The target is a DUF2203 domain-containing protein from Myxococcota: MASRYFTLEQAQALLPRVRKLMGQALQLHGHLRTAIARLGDAGHDIDWPLLRGEQELDEFDDEPAAQALAKARMIYLALREVVALIEGLGVEVKGVMEGLVDFRSWCDGEQEVVLCYKLGEPEIRFFHGLNDGFAGRRSVKGHEFTTERTSPTDTSQLEPMLTSE

The starting binder is an antibody Fv: VH: QVQLVQSGAEVKKPGASVKVSCKASGYTLGLYLINWVRQAPGQGLEWMGEIFLVRGGTYYDEKFQGRVTMTRDTSISTAYMELSRLRSDDTAVYYCARSDLLDDRMLIYWGQGTTVTVSS VL: DIQMTQSPSFLSASVGDRVTITCRASQSISNYLAWYQQKPEKAPKRLIYKASNLDSGVPSRFSGSGSGTEFTLTISSLQPEDFATYYCQQFYKRPYTFGQGTKLEIK

Predicted starting complex, target first:
């Protein structure tokens, strides 16, 4: 899927939706962790095939374990749906527990970057280059963020061209 | 952002064991697994196994069963991989990488790698 | 175990070229496939997750496609910094196996 690019203003405008969905994702994450603990108390460590319903419990005559697995699966599917809604906005979820999301952008018309947001921050204030991590975050102040790379021909401001010849 | 910092290079003799550490900075409360991946000189990446940080459950590739032990200490946010009865063909760079039980099991955060050299 | 086979094993191309690398799984893995770039003496860097989703830290010239058993990584206009080895990995079923790698050399 092609990535969506954001201006700073577009990314800021999405924050109310992103905050709400990330808060829901974090709540579901907590519920899933509880459900996984109940499966663990019933003697079953969770894994991918079990959560996806591609594998069942080996000796499935323990009703509490079956009920815990069913609950874990329902929470897992709900959590996946919420994350998919966030990513459907063109935003990348870097970590549900960390509350981290990234918005792709072009800094000053040339540098491909990400605008960084962490749940709890009042607004998007930082960006970093593609090879920089959280420690390399820089303030958005003094920079312009665009949805497209600007070439010299795209940003040229020319006086009306003479049409001779 | 999550960073994984591994212990330093090791030189070992055949028959010895090595224990590599991987410390995660940032949150450790998620449903995360630490995967161990190695790379012999000039070779590709080889998945060794994983450990579920919350409950300590492990899964090892059959190739390493009986020689590898993966553990963690949640109090210091650190995972360990121990490989025993080392052979010269265990010479490799050993990486830790984090995956998530939520649909992001694909390895986004990698440690810097730990070079293990096994020579007589 | 699910076998992952990459082709080609080696690829030489010029700056500006369009490059395609393929990865084939021995059984269906749905879209549970990731692509990694590894530069010499560095840890792998994830490029693509879930077959087609571009990581936010990856230039837009990279794209991924495919599902089931056949997957491709495309670089639309090769840059000098794209010299690296590329790996696919499946996350469908343990053990989570890698392809053998594709070494991309810039002419």
């Amino acid at each position: 899927m092609a990535s969506r690019y954001f201006t700073l203003e577009q990314a800021q405008a999405l924050l109310p939706r992103v905050r709400k969905l990330m808060g829901q994702a974090l709540q579901l994450h907590g519920h899933l962790r509880t459900a996984i603990a109940r499966l663990g108390d019933a003697g079953h460590d969770i894994d991918w095939p079990l959560l996806r319903g591609e594998q069942e419990l080996d000796e499935f005559d323990d009703e509490p374990a079956a009920q815990a697995l069913a609950k874990a699966r329902m929470i897992y599917l709900a959590l996946r749906e919420v994350v998919a809604l966030i990513e459907g906005l063109g935003v990348e979820v870097k970590g549900v527990m960390e509350g981290l999301v990234d918005f792709r952008s072009w800094c000053d018309g040339e540098q491909e970057v990400v605008l960084c947001y962490k749940l709890g921050e009042p607004e998007i204030r930082f960006f970093h280059g593609l090879n920089d991590g959280f420690a390399g975050r820089r303030s958005v102040k003094g920079h312009e963020f665009t949805t497209e790379r600007t070439s010299p021909t795209d940003t040229s401001q020319l006086e009306p061209m003479l049409t001779s010849e | 952002q999550v960073q994984l910092v591994q212990s330093g290079a090791e030189v070992k003799k055949p028959g010895a064991s090595v224990k590599v550490s991987c410390k995660a900075s940032g949150y450790t409360l998620g449903l995360y697994l630490i995967n161990w991946v190695r790379q012999a000189p000039g070779q590709g990446l080889e998945w060794m196994g994983e450990i579920f940080l919350v409950r300590g459950g492990t899964y090892y590739d059959e190739k390493f069963q009986g020689r590898v032990t993966m553990t963690r200490d949640t109090s210091i946010s650190t995972a360990y991989m121990e490989l025993s009865r080392l052979r010269s063909d265990d010479t490799a760079v050993y990486y830790c990488a984090r995956s998530d039980l939520l649909d992001d099991r694909m390895l986004i955060y990698w440690g810097q790698g730990t070079t293990v050299t096994v020579s007589s | 175990d699910i076998q992952m086979t990459q082709s080609p094993s080696f690829l030489s191309a010029s700056v500006g070229d369009r490059v395609t690398i393929t990865c084939r799984a021995s059984q269906s893995i749905s879209n549970y496939l990731a692509w990694y770039q590894q530069k010499p003496e560095k840890a792998p860097k994830r490029l693509i997750y879930k077959a087609s989703n571009l990581d936010s830290g990856v230039p837009s010239r990279f794209s991924g496609s495919g599902s089931g058993t056949e997957f491709t990584l495309t670089i639309s206009s090769l840059q000098p910094e794209d010299f690296a080895t590329y790996y696919c990995q499946q996350f469908y079923k343990r053990p989570y196996t890698f392809g053998q790698g594709t070494k991309l050399e810039i002419k």

The site spans target helices bearing Arg33, Ile36, Trp48 and Glu87, and a neighbouring stretch of strand and loop bearing Glu92, Lys94 and Glu98. Numbering is sequential along each chain. All structures and binding effects here are computed predictions, and none has been measured.

## Heavy-chain 55, 57 and 105

Is a variant with heavy-chain arginine 55 to methionine, glycine 57 to lysine and arginine 105 to lysine worth synthesizing for tighter binding? No, it is predicted to bind far worse than the start.

In CDR-H2, Arg55 originally hydrogen-bonds to the backbone of target Gly40, and Gly57 grazes target Asp45. Arg105, in CDR-H3, has no steady partner. The variant cannot be placed reliably, so we cannot assign blame.

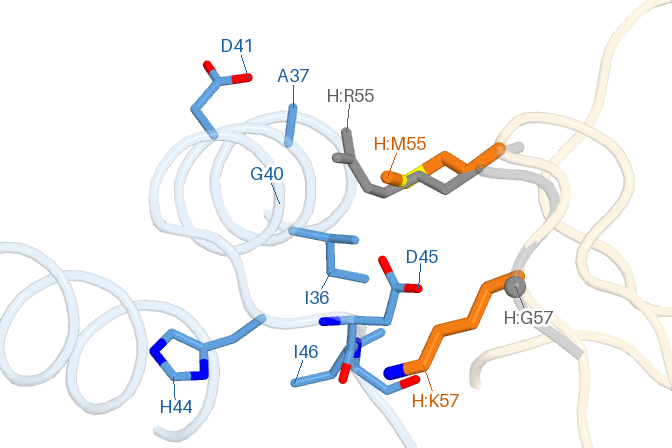
Heavy-chain arginine 55 to methionine and glycine 57 to lysine, overlaid on the earlier pose near target Gly40 and Asp45, with old side chains gray, new ones orange and target residues blue. In every panel, a dashed line is a polar contact in that particular model; some don't hold up in repeat predictions, and the text doesn't count them.

## Heavy-chain 29, 54 and 55

Is binding gained or reduced with heavy-chain leucine 29 to phenylalanine, valine 54 to leucine and arginine 55 to phenylalanine? Sharply reduced, the prediction says.

The starting design holds target Arg33 through the backbone of Leu29 in CDR-H1 and the packing of Val54 in CDR-H2. Bulkier residues may disturb that fit, but no dependable pose shows how.

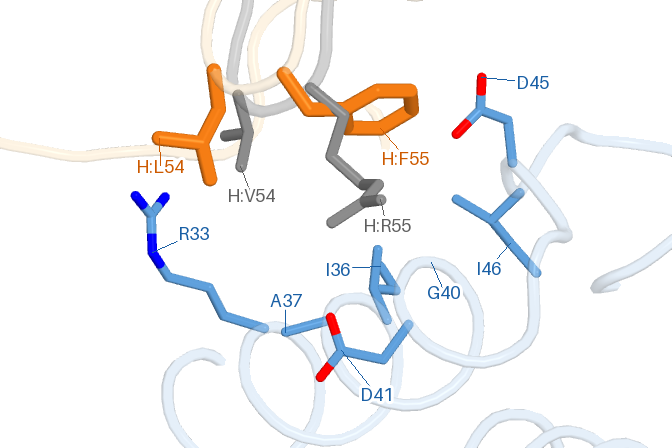
Heavy-chain arginine 55 to phenylalanine and valine 54 to leucine, overlaid on the earlier pose near target Arg33 and Gly40.

## Heavy-chain 31, light-chain 91

Does binding survive heavy-chain leucine 31 to phenylalanine and light-chain phenylalanine 91 to isoleucine intact? No, it is expected to weaken.

Heavy-chain Leu31 nestles against target His29, Leu32, Arg33 and Ile36, while light-chain Phe91 only brushes target Arg52. A ring might crowd that first patch, although the new pose is uncertain and either mutation could be responsible.

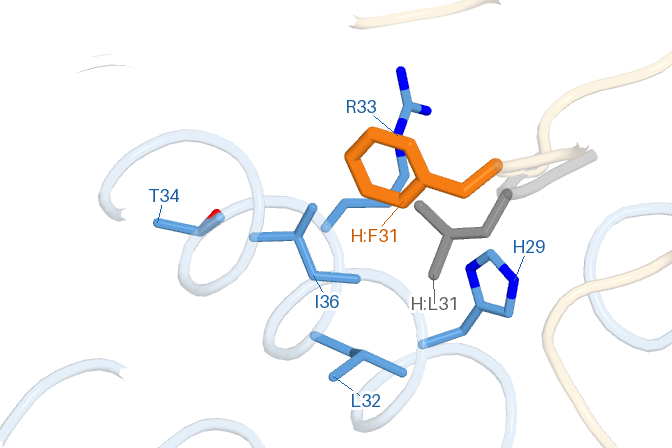
Heavy-chain leucine 31 to phenylalanine beside target His29, Leu32, Arg33 and Ile36.

## Heavy-chain 53

Could heavy-chain leucine 53 to glutamate weaken the interaction? Yes, the predicted loss is large.

This CDR-H2 leucine makes no lasting target contact and the variant has no trustworthy pose, so contacts do not explain the result. Perhaps the loop needs a hydrophobic residue here to keep its shape.

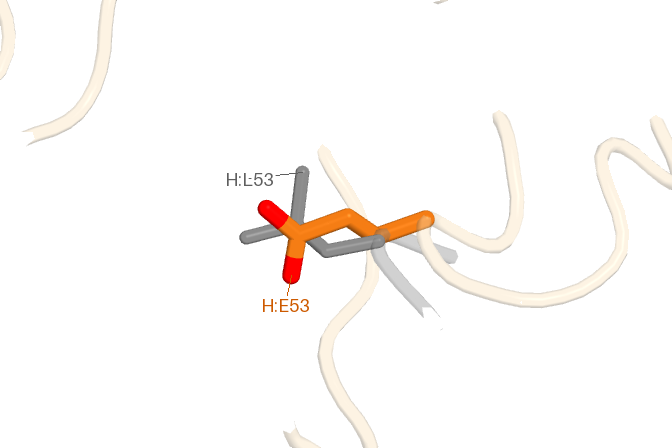
Heavy-chain leucine 53 to glutamate, with no target residue close enough to draw.

## Heavy-chain 98

How does the variant with heavy-chain arginine 98 to glutamate bind compared with the best design so far? More weakly, as modelled.

Reversing this CDR-H3 charge removes a salt bridge to target Glu98, a likely cause. Elsewhere, heavy-chain Asp100 gains a hydrogen bond to target His29, but heavy-chain Leu31 loses target Leu32 and Ile36.

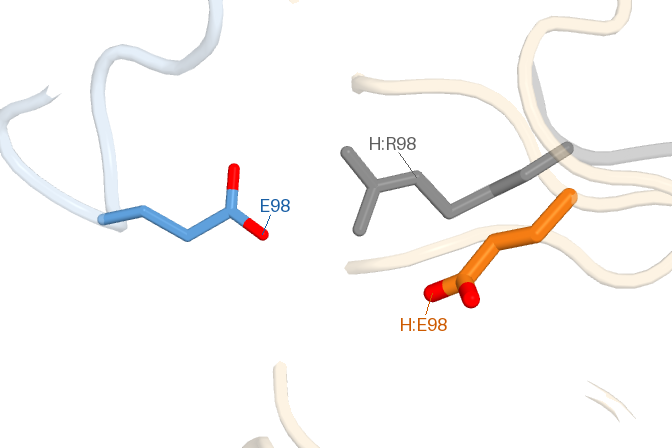
Heavy-chain arginine 98 to glutamate beside target Glu98.

## Heavy-chain 105

Is heavy-chain arginine 105 to tyrosine worth making for a tighter binder? No, computed binding is much worse.

The arginine has no stable target contact to lose, yet the variant finds no convincing pose. With target Glu87 nearby, positive charge may matter, or a rigid ring may fit poorly.

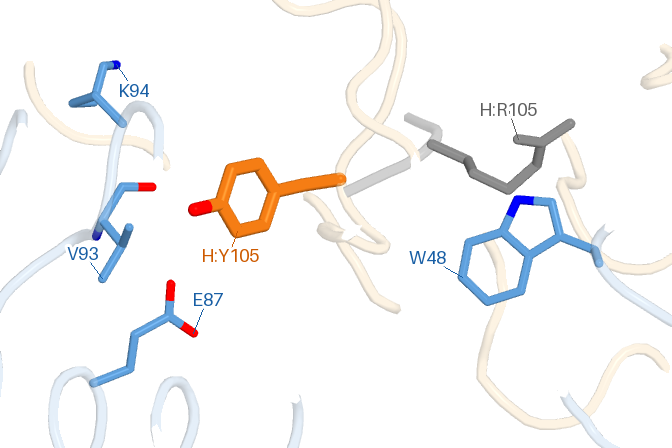
Heavy-chain arginine 105 to tyrosine, overlaid on the earlier pose near target Trp48, Glu87 and Val93.

## Heavy-chain 54, light-chain 56

Do we gain or lose binding with heavy-chain valine 54 to arginine and light-chain serine 56 to isoleucine? We are predicted to lose a great deal.

Heavy-chain Val54 rests on target Arg33, which could repel another arginine. Ser56, in CDR-L2, hydrogen-bonds to target Glu92 and Asp102, and isoleucine lacks its hydroxyl. Without a reliable pose, both explanations remain guesses.

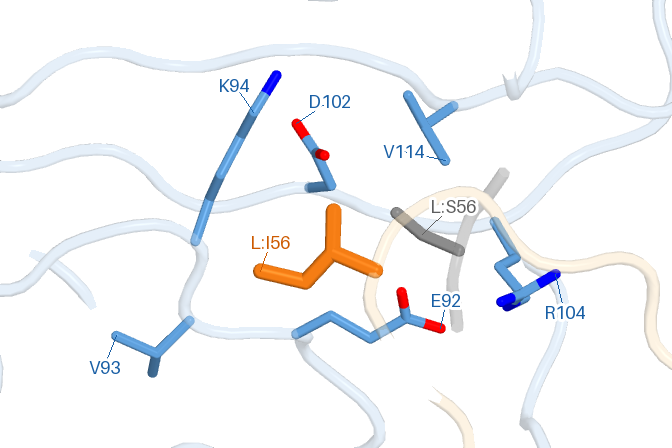
Light-chain serine 56 to isoleucine beside target Glu92 and Asp102.

## Heavy-chain 29, 55 and 105

Does binding withstand heavy-chain leucine 29 to phenylalanine, arginine 55 to phenylalanine and arginine 105 to lysine? No, modelled binding falls steeply.

The variant's placement is unresolved. Phenylalanine cannot reproduce the arginine side chain's hydrogen bond to target Gly40, but position 55 has only changed alongside other positions, so the cause stays open.

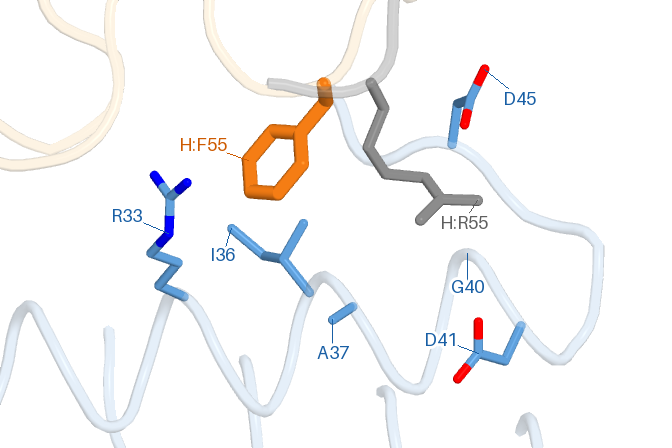
Heavy-chain arginine 55 to phenylalanine, overlaid on the earlier pose near target Gly40 and Asp41.

## Heavy-chain 57 and 105, light-chain 56

Could heavy-chain glycine 57 to serine and arginine 105 to lysine, with light-chain serine 56 to phenylalanine, weaken the interaction? Unlikely; they are predicted to strengthen it, and this variant replaces the start as the best design so far.

The pose shifts. Heavy-chain Ser57 hydrogen-bonds to target Asp45, while heavy-chain Lys105 forms a salt bridge with target Glu87 and a hydrogen bond to the Val93 backbone. Light-chain Phe56 trades serine's hydrogen bonds for packing against target Glu87, Val91 and Glu92. Any of these may help. Notice that the same lysine also appears in two losing variants.

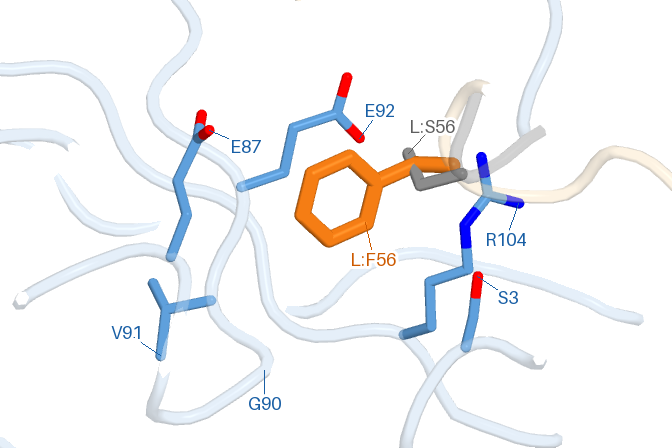
Light-chain serine 56 to phenylalanine near target Glu87, Val91 and Glu92, with the old binder overlaid on the new pose.

## Heavy-chain 54, light-chain 93

How does binding compare once we add heavy-chain valine 54 to phenylalanine and light-chain lysine 93 to alanine? It is predicted to be far tighter, and both mutations carry forward.

Where valine meets only target Arg33, the ring also covers Ile36 and Ala37. Light-chain position 93 skims target Pro49 before and after. Broader hydrophobic packing plausibly outweighs hydrogen bonds lost elsewhere, though neither mutation is tested alone.

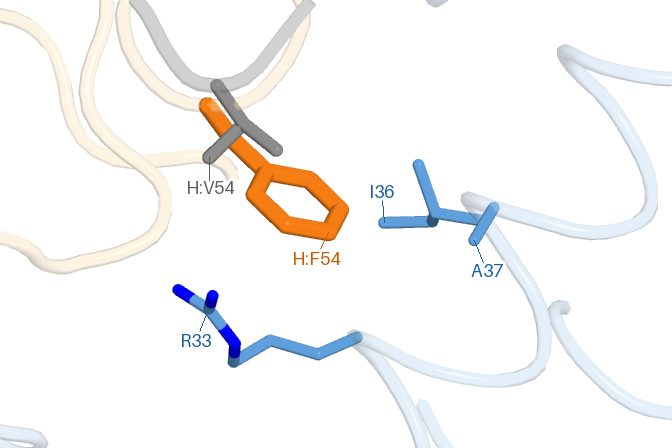
Heavy-chain valine 54 to phenylalanine beside target Arg33, Ile36 and Ala37.

## Heavy-chain 101

Is heavy-chain leucine 101 to valine worth synthesizing? Probably yes: predicted binding improves, and the mutation stays.

This CDR-H3 leucine lies against target Ile46 and Trp48. Valine keeps the first contact and makes a backbone hydrogen bond to Trp48. Heavy-chain Asp103 also gains a salt bridge to target Arg52 and a hydrogen bond to Tyr76, suggesting that the shorter side chain lets the loop settle closer.

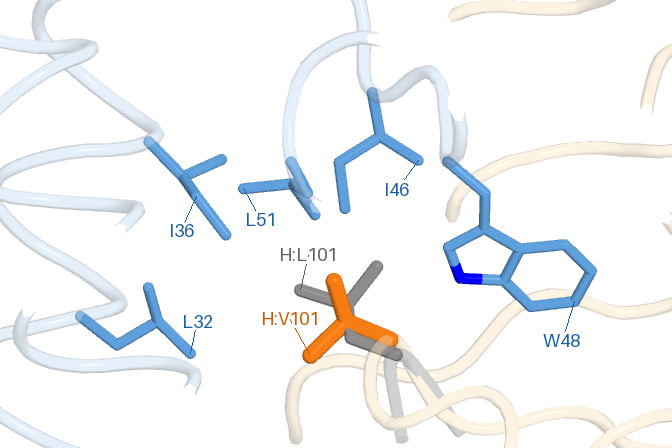
Heavy-chain leucine 101 to valine beside target Ile46 and Trp48.

## Heavy-chain 30, 31 and 102

Is binding gained or reduced with heavy-chain glycine 30 to tyrosine, leucine 31 to valine and leucine 102 to isoleucine? Greatly reduced, by prediction.

Heavy-chain Tyr30 leans on target Arg33, but Val31 retains only target His29, and Ile102 loses target Tyr76 and Arg80. Leucine's reach and shape may suit both helical patches better, though the effects are not separated.

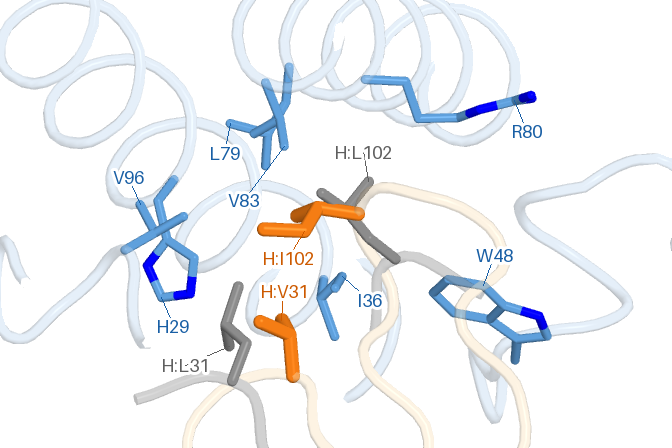
Heavy-chain leucine 102 to isoleucine and leucine 31 to valine near target His29, Leu79 and Val83.

## Heavy-chain 109

Does binding survive heavy-chain tyrosine 109 to glutamine intact? No, it is expected to weaken severely.

This CDR-H3 tyrosine hydrogen-bonds to target Glu92 and lies against Lys94. Glutamine holds neither, and hydrogen bonds elsewhere disappear too. The ring probably supplies packing while positioning its hydroxyl.

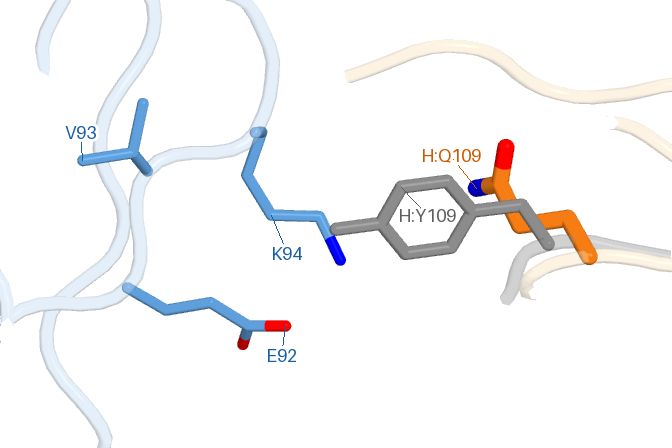
Heavy-chain tyrosine 109 to glutamine beside target Glu92 and Lys94.

## Heavy-chain 101, light-chain 56

Could heavy-chain valine 101 to leucine and light-chain phenylalanine 56 to serine weaken the interaction? Yes, the computed drop is large.

Both restore starting residues, and the pose shifts. Heavy-chain Leu101 makes only glancing contacts, losing the backbone hydrogen bond to target Trp48. Light-chain Ser56 hydrogen-bonds to target Glu92 but gives up the ring's broad packing. This agrees with valine's earlier gain without isolating phenylalanine's contribution.

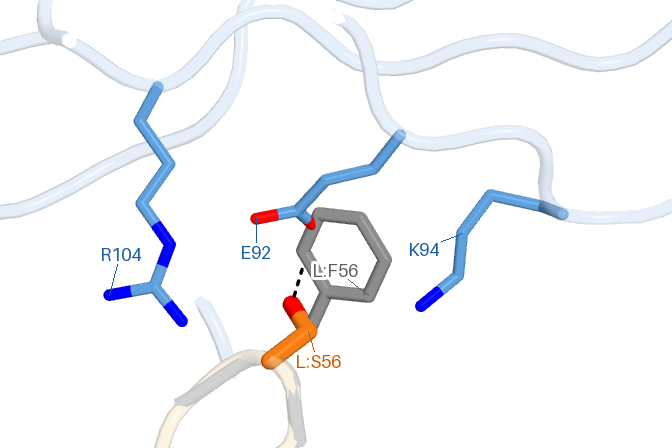
Light-chain phenylalanine 56 to serine near target Glu92 and Arg104, with the old binder overlaid on the new pose.

## What this target favors

The best design overall, predicted to bind far better than the start, is: VH: QVQLVQSGAEVKKPGASVKVSCKASGYTLGLYLINWVRQAPGQGLEWMGEIFLFRGSTYYDEKFQGRVTMTRDTSISTAYMELSRLRSDDTAVYYCARSDVLDDKMLIYWGQGTTVTVSS VL: DIQMTQSPSFLSASVGDRVTITCRASQSISNYLAWYQQKPEKAPKRLIYKASNLDFGVPSRFSGSGSGTEFTLTISSLQPEDFATYYCQQFYARPYTFGQGTKLEIK

Its confidently modelled complex carries the new heavy-chain residues Phe54, Ser57, Val101 and Lys105, with light-chain Phe56 and Ala93.

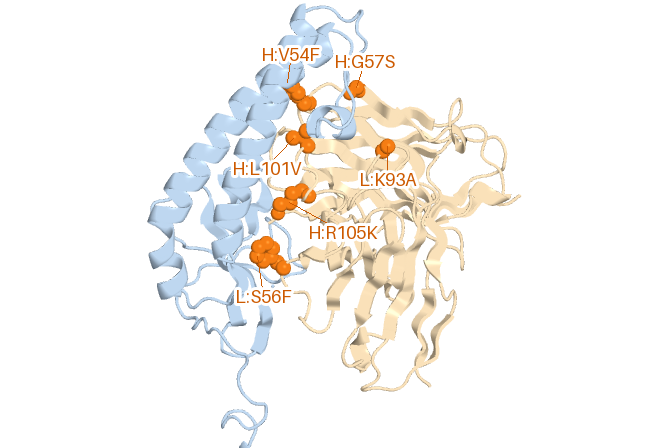
The final complex, with the target pale blue, the binder pale orange and mutated side chains as orange spheres.

The predictions favor hydrophobic heavy-chain residues sized to their patches: Leu31 and Phe54 around target Ile36, compact Val101 beside target Ile46 and Trp48, and Leu102 against target Leu79 and Val83. They favor polar heavy-chain anchors too: Asp103 for target Arg52, Lys105 for target Glu87, and Arg98 and Tyr109 along the target's Lys94 strand. Light-chain Phe56 adds an aromatic face near target Val91.

Single mutations argue against glutamate at heavy-chain 53 or 98, tyrosine at 105 and glutamine at 109. Among the gains, only heavy-chain Val101 is tested alone, so the predictions support the others as combinations.